Mutational analysis of a minibinder against IscA

The site on the bacterial iron-binding protein IscA posed a problem of mixed chemistry. Aromatic and aliphatic side chains, contributed by helix, strands and a loop, lay among arginines, lysines and glutamates. A binder had to cover nonpolar surface while accommodating the neighbouring charges and hydrogen-bonding groups, which are costly to separate from water.

Target sequence: MAISLTQSAADRVKSYLQKRGSGLGLRLGVKKTGCSGFAYVINYADAVEENDTVFEDRGVKVVVDSDSLPLIDGTEVDFIKQGLNEAFKFRNPRSKGECGCGESFNVG

Starting binder, 93 residues: SEDEEDYEGYEVEFHSDLQLEDFLDYQNREILRALRRIRSRKKLRKIARQVKIHHRALMRFLKRNPNFPMGKQTRKALREFLRNYRALKKAAQ

Structure prediction before any mutation:
Amino acid sequence: MAISLTQSAADRVKSYLQKRGSGLGLRLGVKKTGCSGFAYVINYADAVEENDTVFEDRGVKVVVDSDSLPLIDGTEVDFIKQGLNEAFKFRNPRSKGECGCGESFNVG
Amino acid sequence: SEDEEDYEGYEVEFHSDLQLEDFLDYQNREILRALRRIRSRKKLRKIARQVKIHHRALMRFLKRNPNFPMGKQTRKALREFLRNYRALKKAAQ
């Protein structure tokens, strides 16, 4: 499995990297936020560490640390307009939006 | 007294510099679009009330997270947001 991006997400990341003037690509990971919840953390990737896995889709490198990969492998990153905001959205086949031991995955 | 909607409990969370930058970039684009395109003070007041909700939530987040890492682009976007929000409030008066 792998991390994928929609064209919308890839375009947005490329524009941020260009505006910033530095960065290898996108870093995608998770942060524990409760009993069984995780929040996605999306940031610039400035380096690849020894245990990182690097995916590439639509011309964008996506760097994932070894602790995050089992939780988010197969996730599609999208960028959509939603209500009063515009944001990255994550479609993870392991995330059901439910709270449960070892299965729940929340998006913050 | 003013007729403002109160969005109690609305909170924002950012887990990285990029997420905050993205939020601010969107807010700035929408404010500037409104100031450029909307002539009705009533419509501007409606937008100002909506942006006020985001501004309040953002200030609360930053107060809770005084050491939140912000890159150069994010700091610029924040200054722009505060300036643009003030301009929107003035136009909506």

All structures and binding outcomes described here were computational estimates, and none was measured. In the starting model, the binder met the target mainly through helix 1 and the loop before it, with further contacts from helices 2 and 3. A script chose the mutations, and each variant was made from and compared with the best design so far, called the incumbent.

(1) The first variant combined E21F in helix 1 with H54A in helix 2. Binder E21 had packed against target Y16 and hydrogen-bonded to target Y44, while binder H54 had rested on target L84. In terms of predicted binding, the pair made the binder superior to the starting design. F21 lay against target Y16 and K19, and A54 made no steady contact. Elsewhere, binder L18 reached target F88, and binder Q73 gained contact with target R20 and a hydrogen bond to target Y44. A phenyl ring plausibly suited the neighbouring tyrosine ring and lysine methylenes, although this comparison could not separate the two mutations. Both were carried forward.

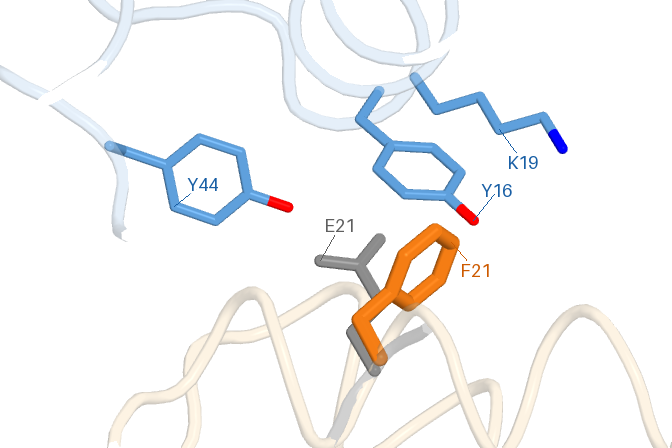
E21F is shown beside target Y16, K19 and Y44, with the old side chain gray, the new one orange and the target residues blue. Each close-up shows one of several predicted models, with close polar atoms joined by dashes; some don't hold up in repeat predictions, and the text doesn't count them.

(2) F21E restored the glutamate while retaining A54, replacing the ring that had touched target Y16 and K19. This variant was predicted to be a weaker binder than the incumbent. E21 touched target Y16 and recovered its hydrogen bond to target Y44, but the contacts newly gained by binder L18 and Q73 disappeared. The reversion isolated a benefit from F21, which was retained. Ring packing and the accompanying contacts were apparently worth more than the glutamate's hydrogen bond.

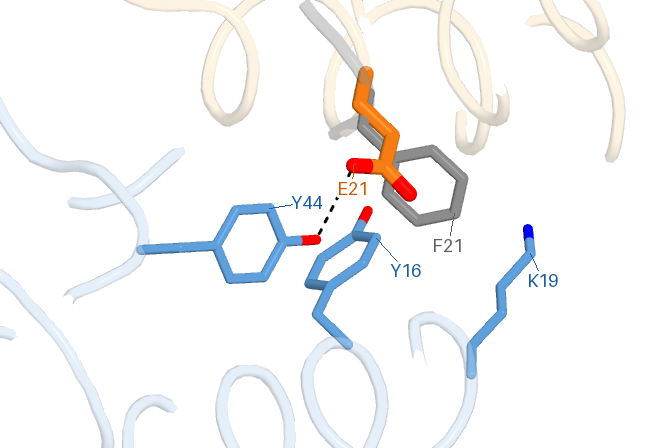
F21E is shown with target Y16, K19 and Y44.

(3) L18Q and D22N placed two amides on helix 1. Binder L18 had nestled among target Y16, I42, N43, Y44 and F88, with a backbone hydrogen bond to N43. Binder D22 had contacted target Y16 and F79 and hydrogen-bonded to the former. Swapped into the incumbent, the pair severely impaired modelled binding and was discarded. No reliable bound arrangement emerged, so new contacts could not be assigned. A polar amide in the leucine's largely hydrophobic surroundings was a likely cause, though neither mutation was tested alone.

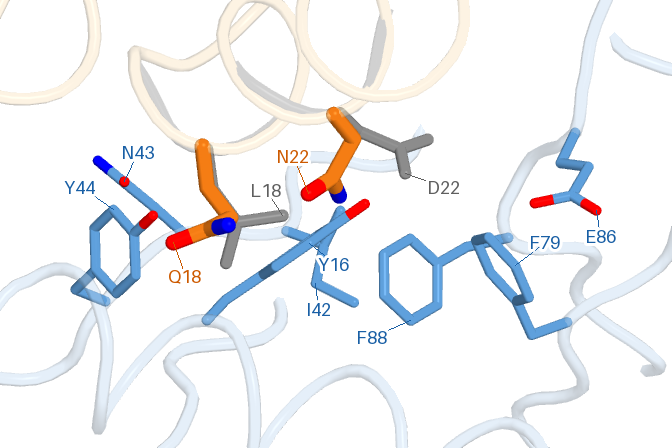
L18Q and D22N are laid onto the earlier design's pose, near target Y16, I42, Y44, F79 and F88.

(4) Q27N in helix 1 and Q73N in helix 3 each shortened an amide side chain by one methylene. Binder Q27 had hydrogen-bonded to the backbone of target L84. Binder Q73 had lain against target R20, hydrogen-bonding to its backbone and to target Y44. The computed outcome for engagement of the target was a loss, and both glutamines stayed. N27 only grazed target N85, while N73 bonded to the backbone of target K19 instead. The shorter side chains probably could not reach the original partners, but the share due to each was unresolved.

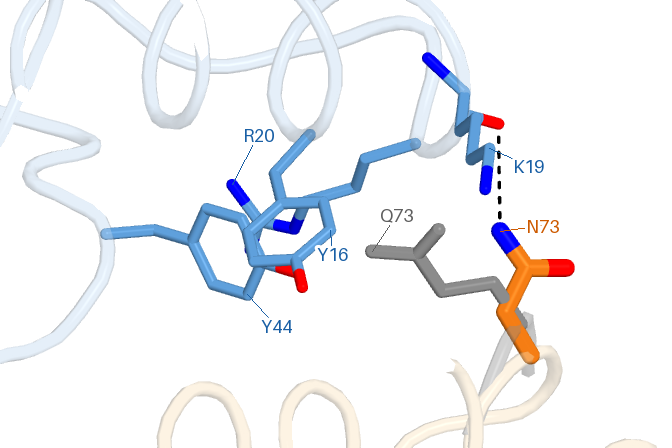
Q73N is shown with target Y16, K19, R20 and Y44.

(5) H15E introduced an acid into the loop before helix 1, where the histidine had touched target K31, A39 and V41. The mutation rendered the binder less potent in predicted binding and was not kept. E15 formed a salt bridge with target K31 and still touched V41, but no longer met A39, and binder L18 lost contact with target I42. The new ion pair, presumably weakened by surrounding water, seemed not to repay the lost packing.

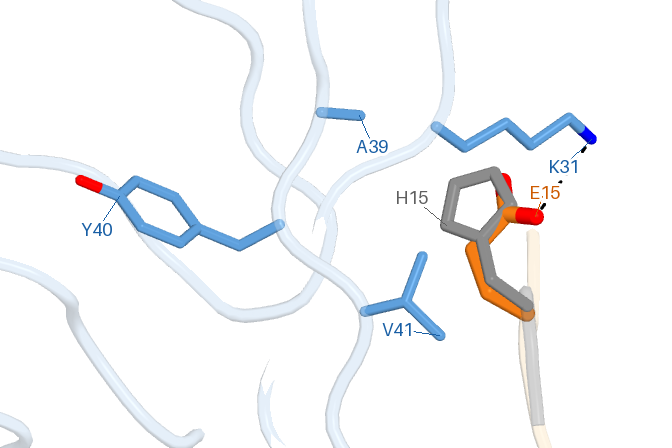
H15E is shown with target K31, A39, Y40 and V41.

(6) F21Q was paired with A54H, which returned the original histidine to helix 2. Binder F21 had lain against target Y16 and K19, whereas A54 had no steady partner. For binding the target, these mutations presumably made the design far inferior to the incumbent, and neither was retained. The binder could not be placed on the target with confidence. Loss of the ring at position 21 was a reasonable explanation given the F21E result, although a contribution from H54 could not be excluded.

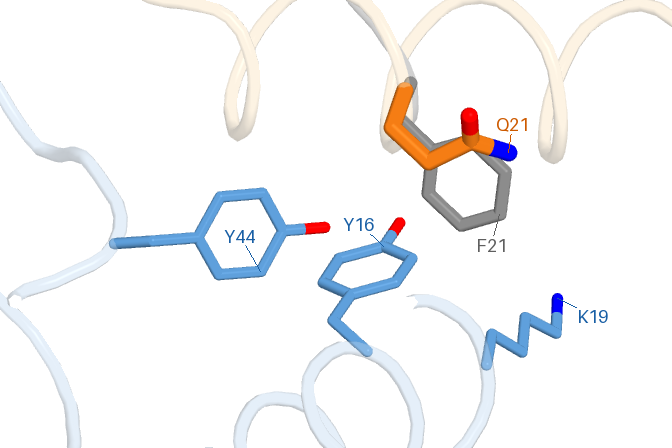
F21Q is shown with target Y16, K19 and Y44.

(7) F21V exchanged the ring that had contacted target Y16 and K19 for a small, branched hydrocarbon. The variant was predicted to be a much weaker binder than the incumbent and was set aside. V21 touched only target Y16. Binder L18 lost its backbone hydrogen bond to target N43, and binder Q73 lost its packing against target R20 and its bond to target Y44. Hydrophobicity alone thus appeared insufficient at position 21. Valine lacks the reach and flat face of a ring, and its low helix propensity may have added to the cost.

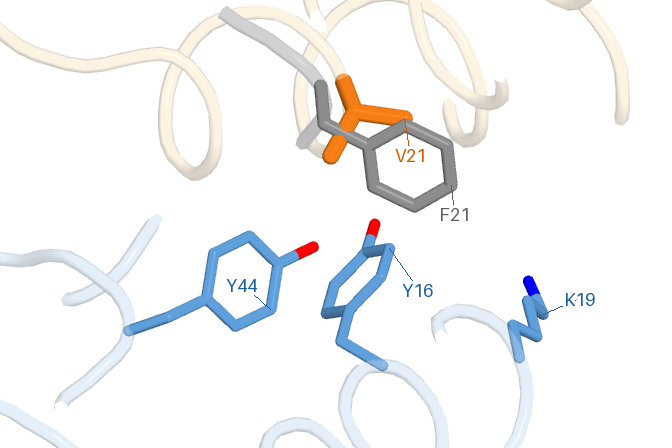
F21V is shown with target Y16, K19 and Y44.

(8) S16D added a charge to the loop before helix 1, and D25E lengthened an acid within that helix. Binder S16 had hydrogen-bonded to the backbone of target I42 and touched target N43, while binder D25 had formed salt bridges with target R12 and K19. Introduced into the incumbent, the pair sharply reduced expected binding and was dropped. The prediction gave no dependable binding geometry. Aspartate may have fitted poorly where a small hydroxyl met the target backbone, or glutamate may have misaligned the salt bridges; the variant did not distinguish these possibilities.

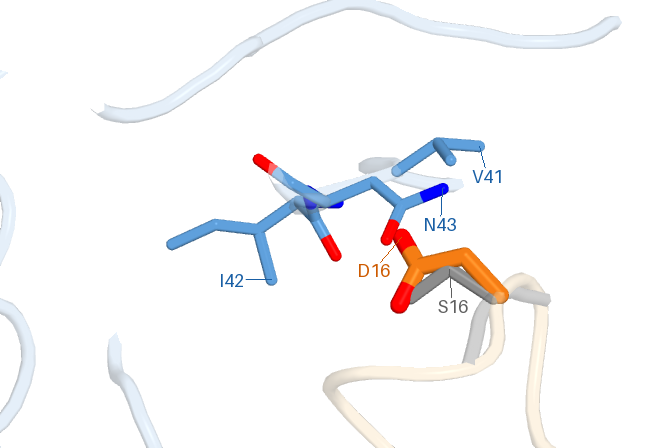
S16D is laid onto the earlier design's pose, beside target V41, I42 and N43.

(9) D22A removed a helix 1 carboxylate from a residue that had hydrogen-bonded to target Y16 and packed against both Y16 and F79. The predicted outcome for target engagement was an improvement. A22 kept contact with both target rings, and binder D25 now touched target Y16 and took over the hydrogen bond, although binder F21 lost contact with target K19. Alanine probably avoided the cost of desolvating a charge beside two aromatic rings, while the tyrosine still had a polar partner. Its strong helix propensity may also have helped. D22A joined E21F and H54A in the incumbent.

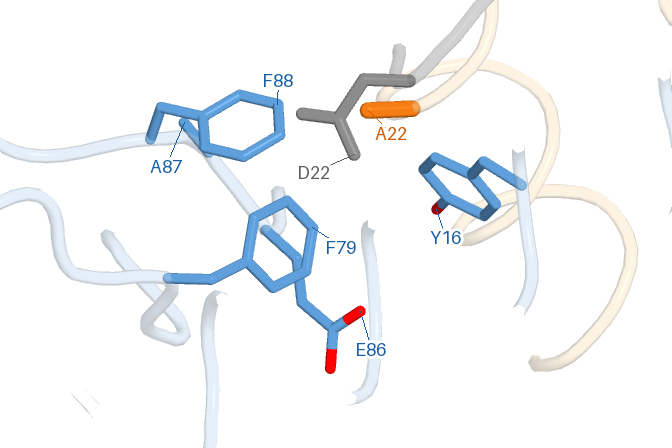
D22A is shown with target Y16, F79, E86, A87 and F88.

(10) Q19E and Y26Q both altered helix 1. Binder Q19 had rested on target I42, and binder Y26 had spanned target L84, N85 and E86. The mutations rendered the binder far less potent in computed binding and were rejected. E19 kept the contact with target I42 and added a hydrogen bond to its backbone, but Q26 reached only target E86. Binder F21 regained target K19, whereas binder L18 lost target Y16, F88 and its backbone bond to N43. Reduced coverage by position 26 and looser seating of L18 could account for the result, without implicating either mutation alone.

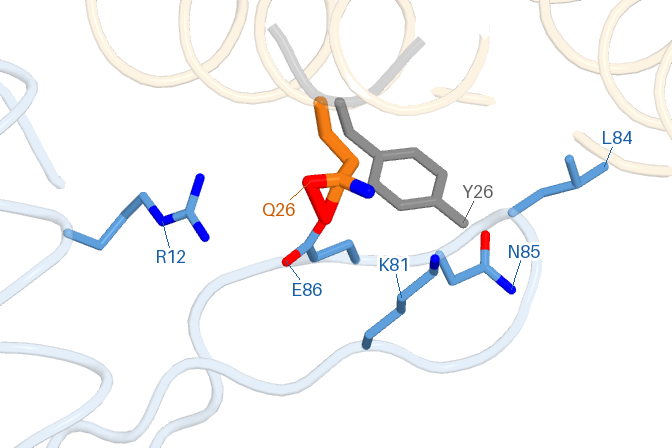
Y26Q is shown with target R12, K81, L84, N85 and E86.

(11) Y10F removed a hydroxyl from a binder loop residue that had touched target L84, and F23Y added one to a helix 1 residue that had touched target N85. In terms of predicted binding, the pair left the binder about on par with the incumbent, which stayed in place. Each ring kept its partner, suggesting that neither hydroxyl mattered much, unless their effects cancelled.

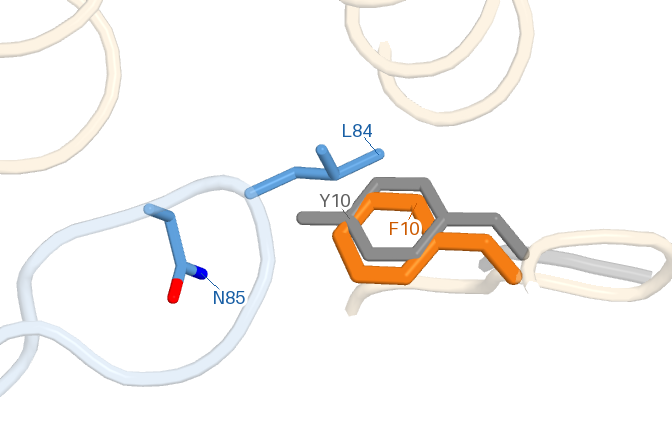
Y10F is shown with target L84 and N85.

(12) L18K placed a positive charge at the helix 1 position that had contacted target Y16, I42, N43, Y44 and F88. This variant was predicted to be a far weaker binder than the incumbent and was not adopted. No trustworthy model of the complex was obtained. As a single mutation, it demonstrated the sensitivity of position 18, probably because an ammonium group was costly to bury among mostly nonpolar side chains.

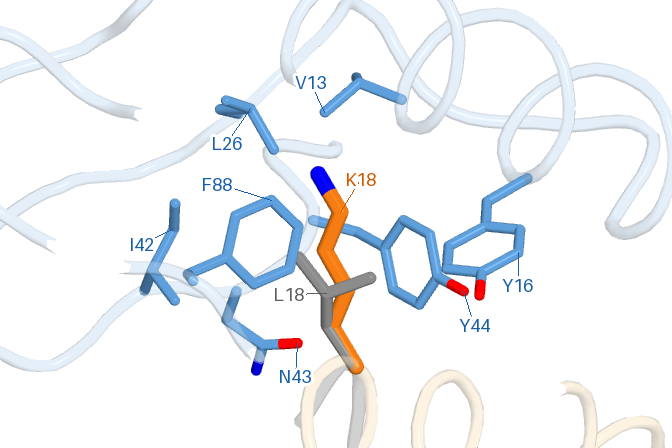
L18K is laid onto the earlier design's pose, among target residues including Y16, I42, N43, Y44 and F88.

(13) L18E put the opposite charge in place of the same leucine, amid target Y16, I42, N43, Y44 and F88. Swapped into the incumbent, it greatly impaired modelled binding, and leucine was retained. The binder's placement was again uncertain. With both charges disfavored, and glutamine disfavored in combination with D22N, the simplest inference was that this patch needed a hydrophobic side chain.

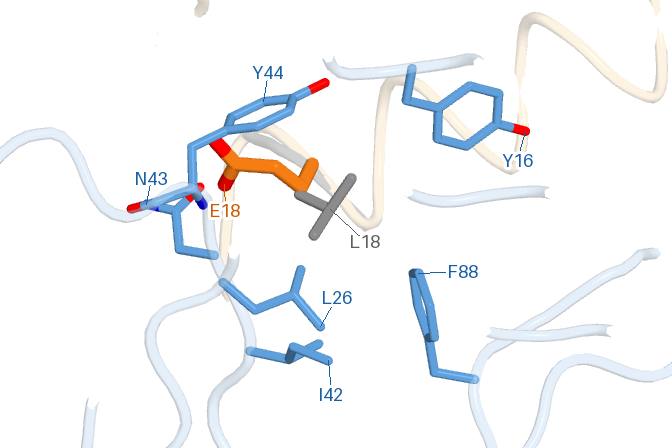
L18E is laid onto the earlier design's pose, among target Y16, L26, I42, N43, Y44 and F88.

(14) Y10F was next combined with R29L in helix 1. Binder Y10 had touched target L84, and binder R29 had formed a salt bridge with target E86 while lying near the like charge of target R12. The computed outcome for engagement was essentially no change, and the incumbent stood. F10 still touched target L84, but L29 had no steady partner. Binder F21 regained target K19, binder L18 lost its backbone bond to target N43, and binder D25 lost its salt bridge to target R12. Removing an attraction together with a repulsion may have left the balance even.

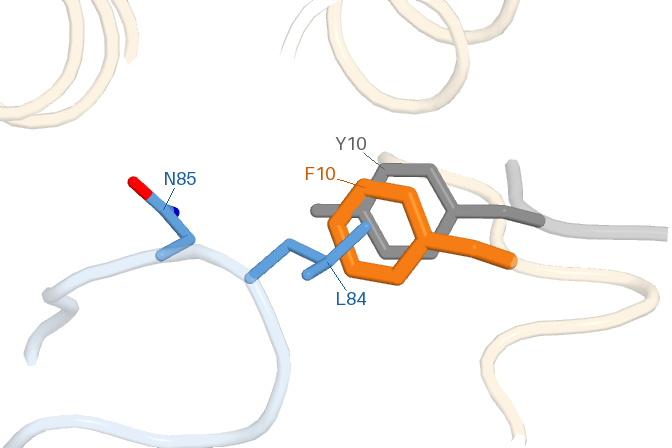
Y10F is shown beside target L84 and N85.

(15) E2M changed a loop residue near the binder's N terminus that had no steady target contact, and Q50I changed a helix 2 residue that had leaned on target L84. The pair rendered the binder neither clearly more nor less potent in predicted binding and was not carried forward. M2 found no lasting partner, and I50 only brushed target L84. The added hydrophobicity presumably gained little because it covered little of the target.

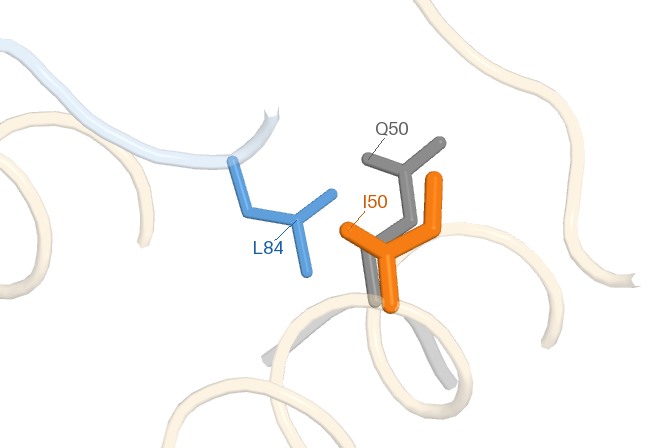
Q50I is shown with target L84.

(16) F23M in helix 1 and I53L in helix 2 replaced nonpolar residues that had contacted target N85 and L84, respectively. In terms of binding the target, the variant was presumably on par with the incumbent, which was kept. M23 and L53 preserved those contacts, suggesting some tolerance of shape. Binder L18 lost its backbone bond to target N43, binder Y26 lost target L84, and binder Q73 lost its bond to the backbone of target R20. The contacts did not explain why these losses carried no evident cost.

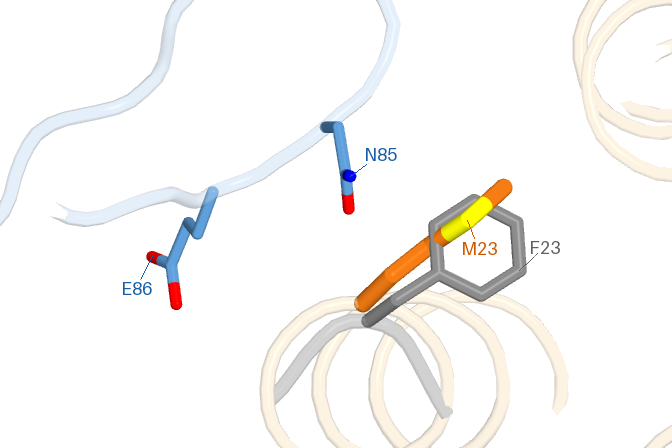
F23M is shown with target N85 and E86.

(17) F21Y added a hydroxyl to the helix 1 ring that had rested against target Y16. The variant was predicted to be little different from the incumbent in binding, and F21 remained. Y21 likewise packed against target Y16 and gained no hydrogen bond. Set beside the glutamate, glutamine and valine variants, this result suggested that the aromatic ring was the useful feature.

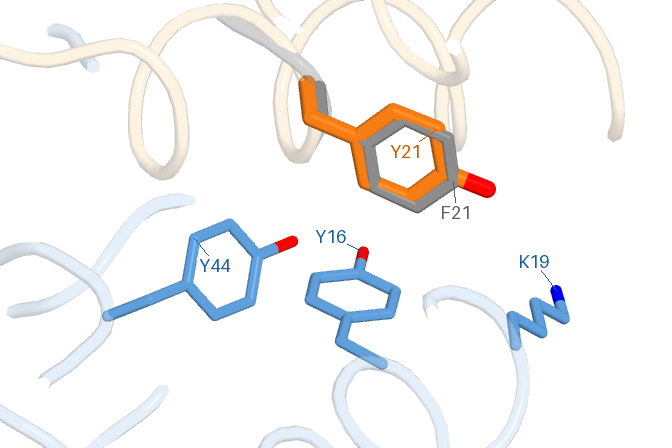
F21Y is shown with target Y16, K19 and Y44.

The best design overall was variant 9, carrying E21F, D22A and H54A. It was predicted to bind far better than the starting design, and its interface was modelled with confidence.

Final binder: SEDEEDYEGYEVEFHSDLQLFAFLDYQNREILRALRRIRSRKKLRKIARQVKIAHRALMRFLKRNPNFPMGKQTRKALREFLRNYRALKKAAQ

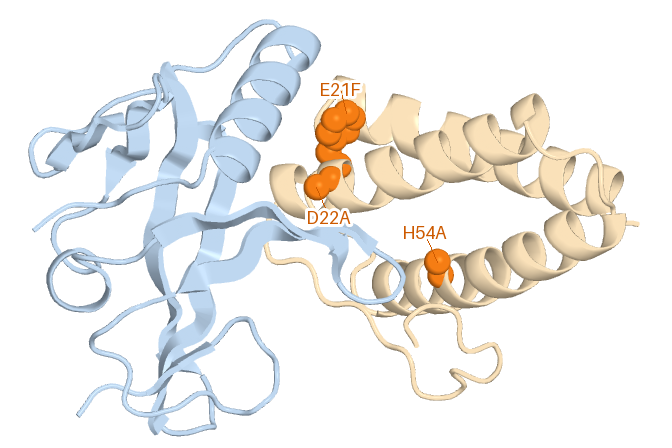
The whole final complex is shown with the target pale blue, the binder pale orange and the side chains that differ from the start as orange spheres.

Taken together, the predictions favored an interface carried by helix 1, with a nonpolar face around target Y16. The preferred binder residues were leucine at 18, against target I42, Y44 and F88; phenylalanine or tyrosine at 21; and alanine rather than aspartate at 22, beside target F79. Histidine was preferred to glutamate at binder position 15. Paired mutations gave less direct support for keeping binder S16 and Q19 against target I42, binder D25 near target R12 and K19, binder Y26 across target L84 to E86, and glutamines at binder positions 27 and 73 to reach the target backbone. Binder positions 2, 10, 23, 29, 50 and 53 tolerated the substitutions tried, and position 54 appeared not to need a target contact. The predictions argued chiefly against putting a charge at binder position 18, removing the ring at 21, or trading established packing for an additional polar contact.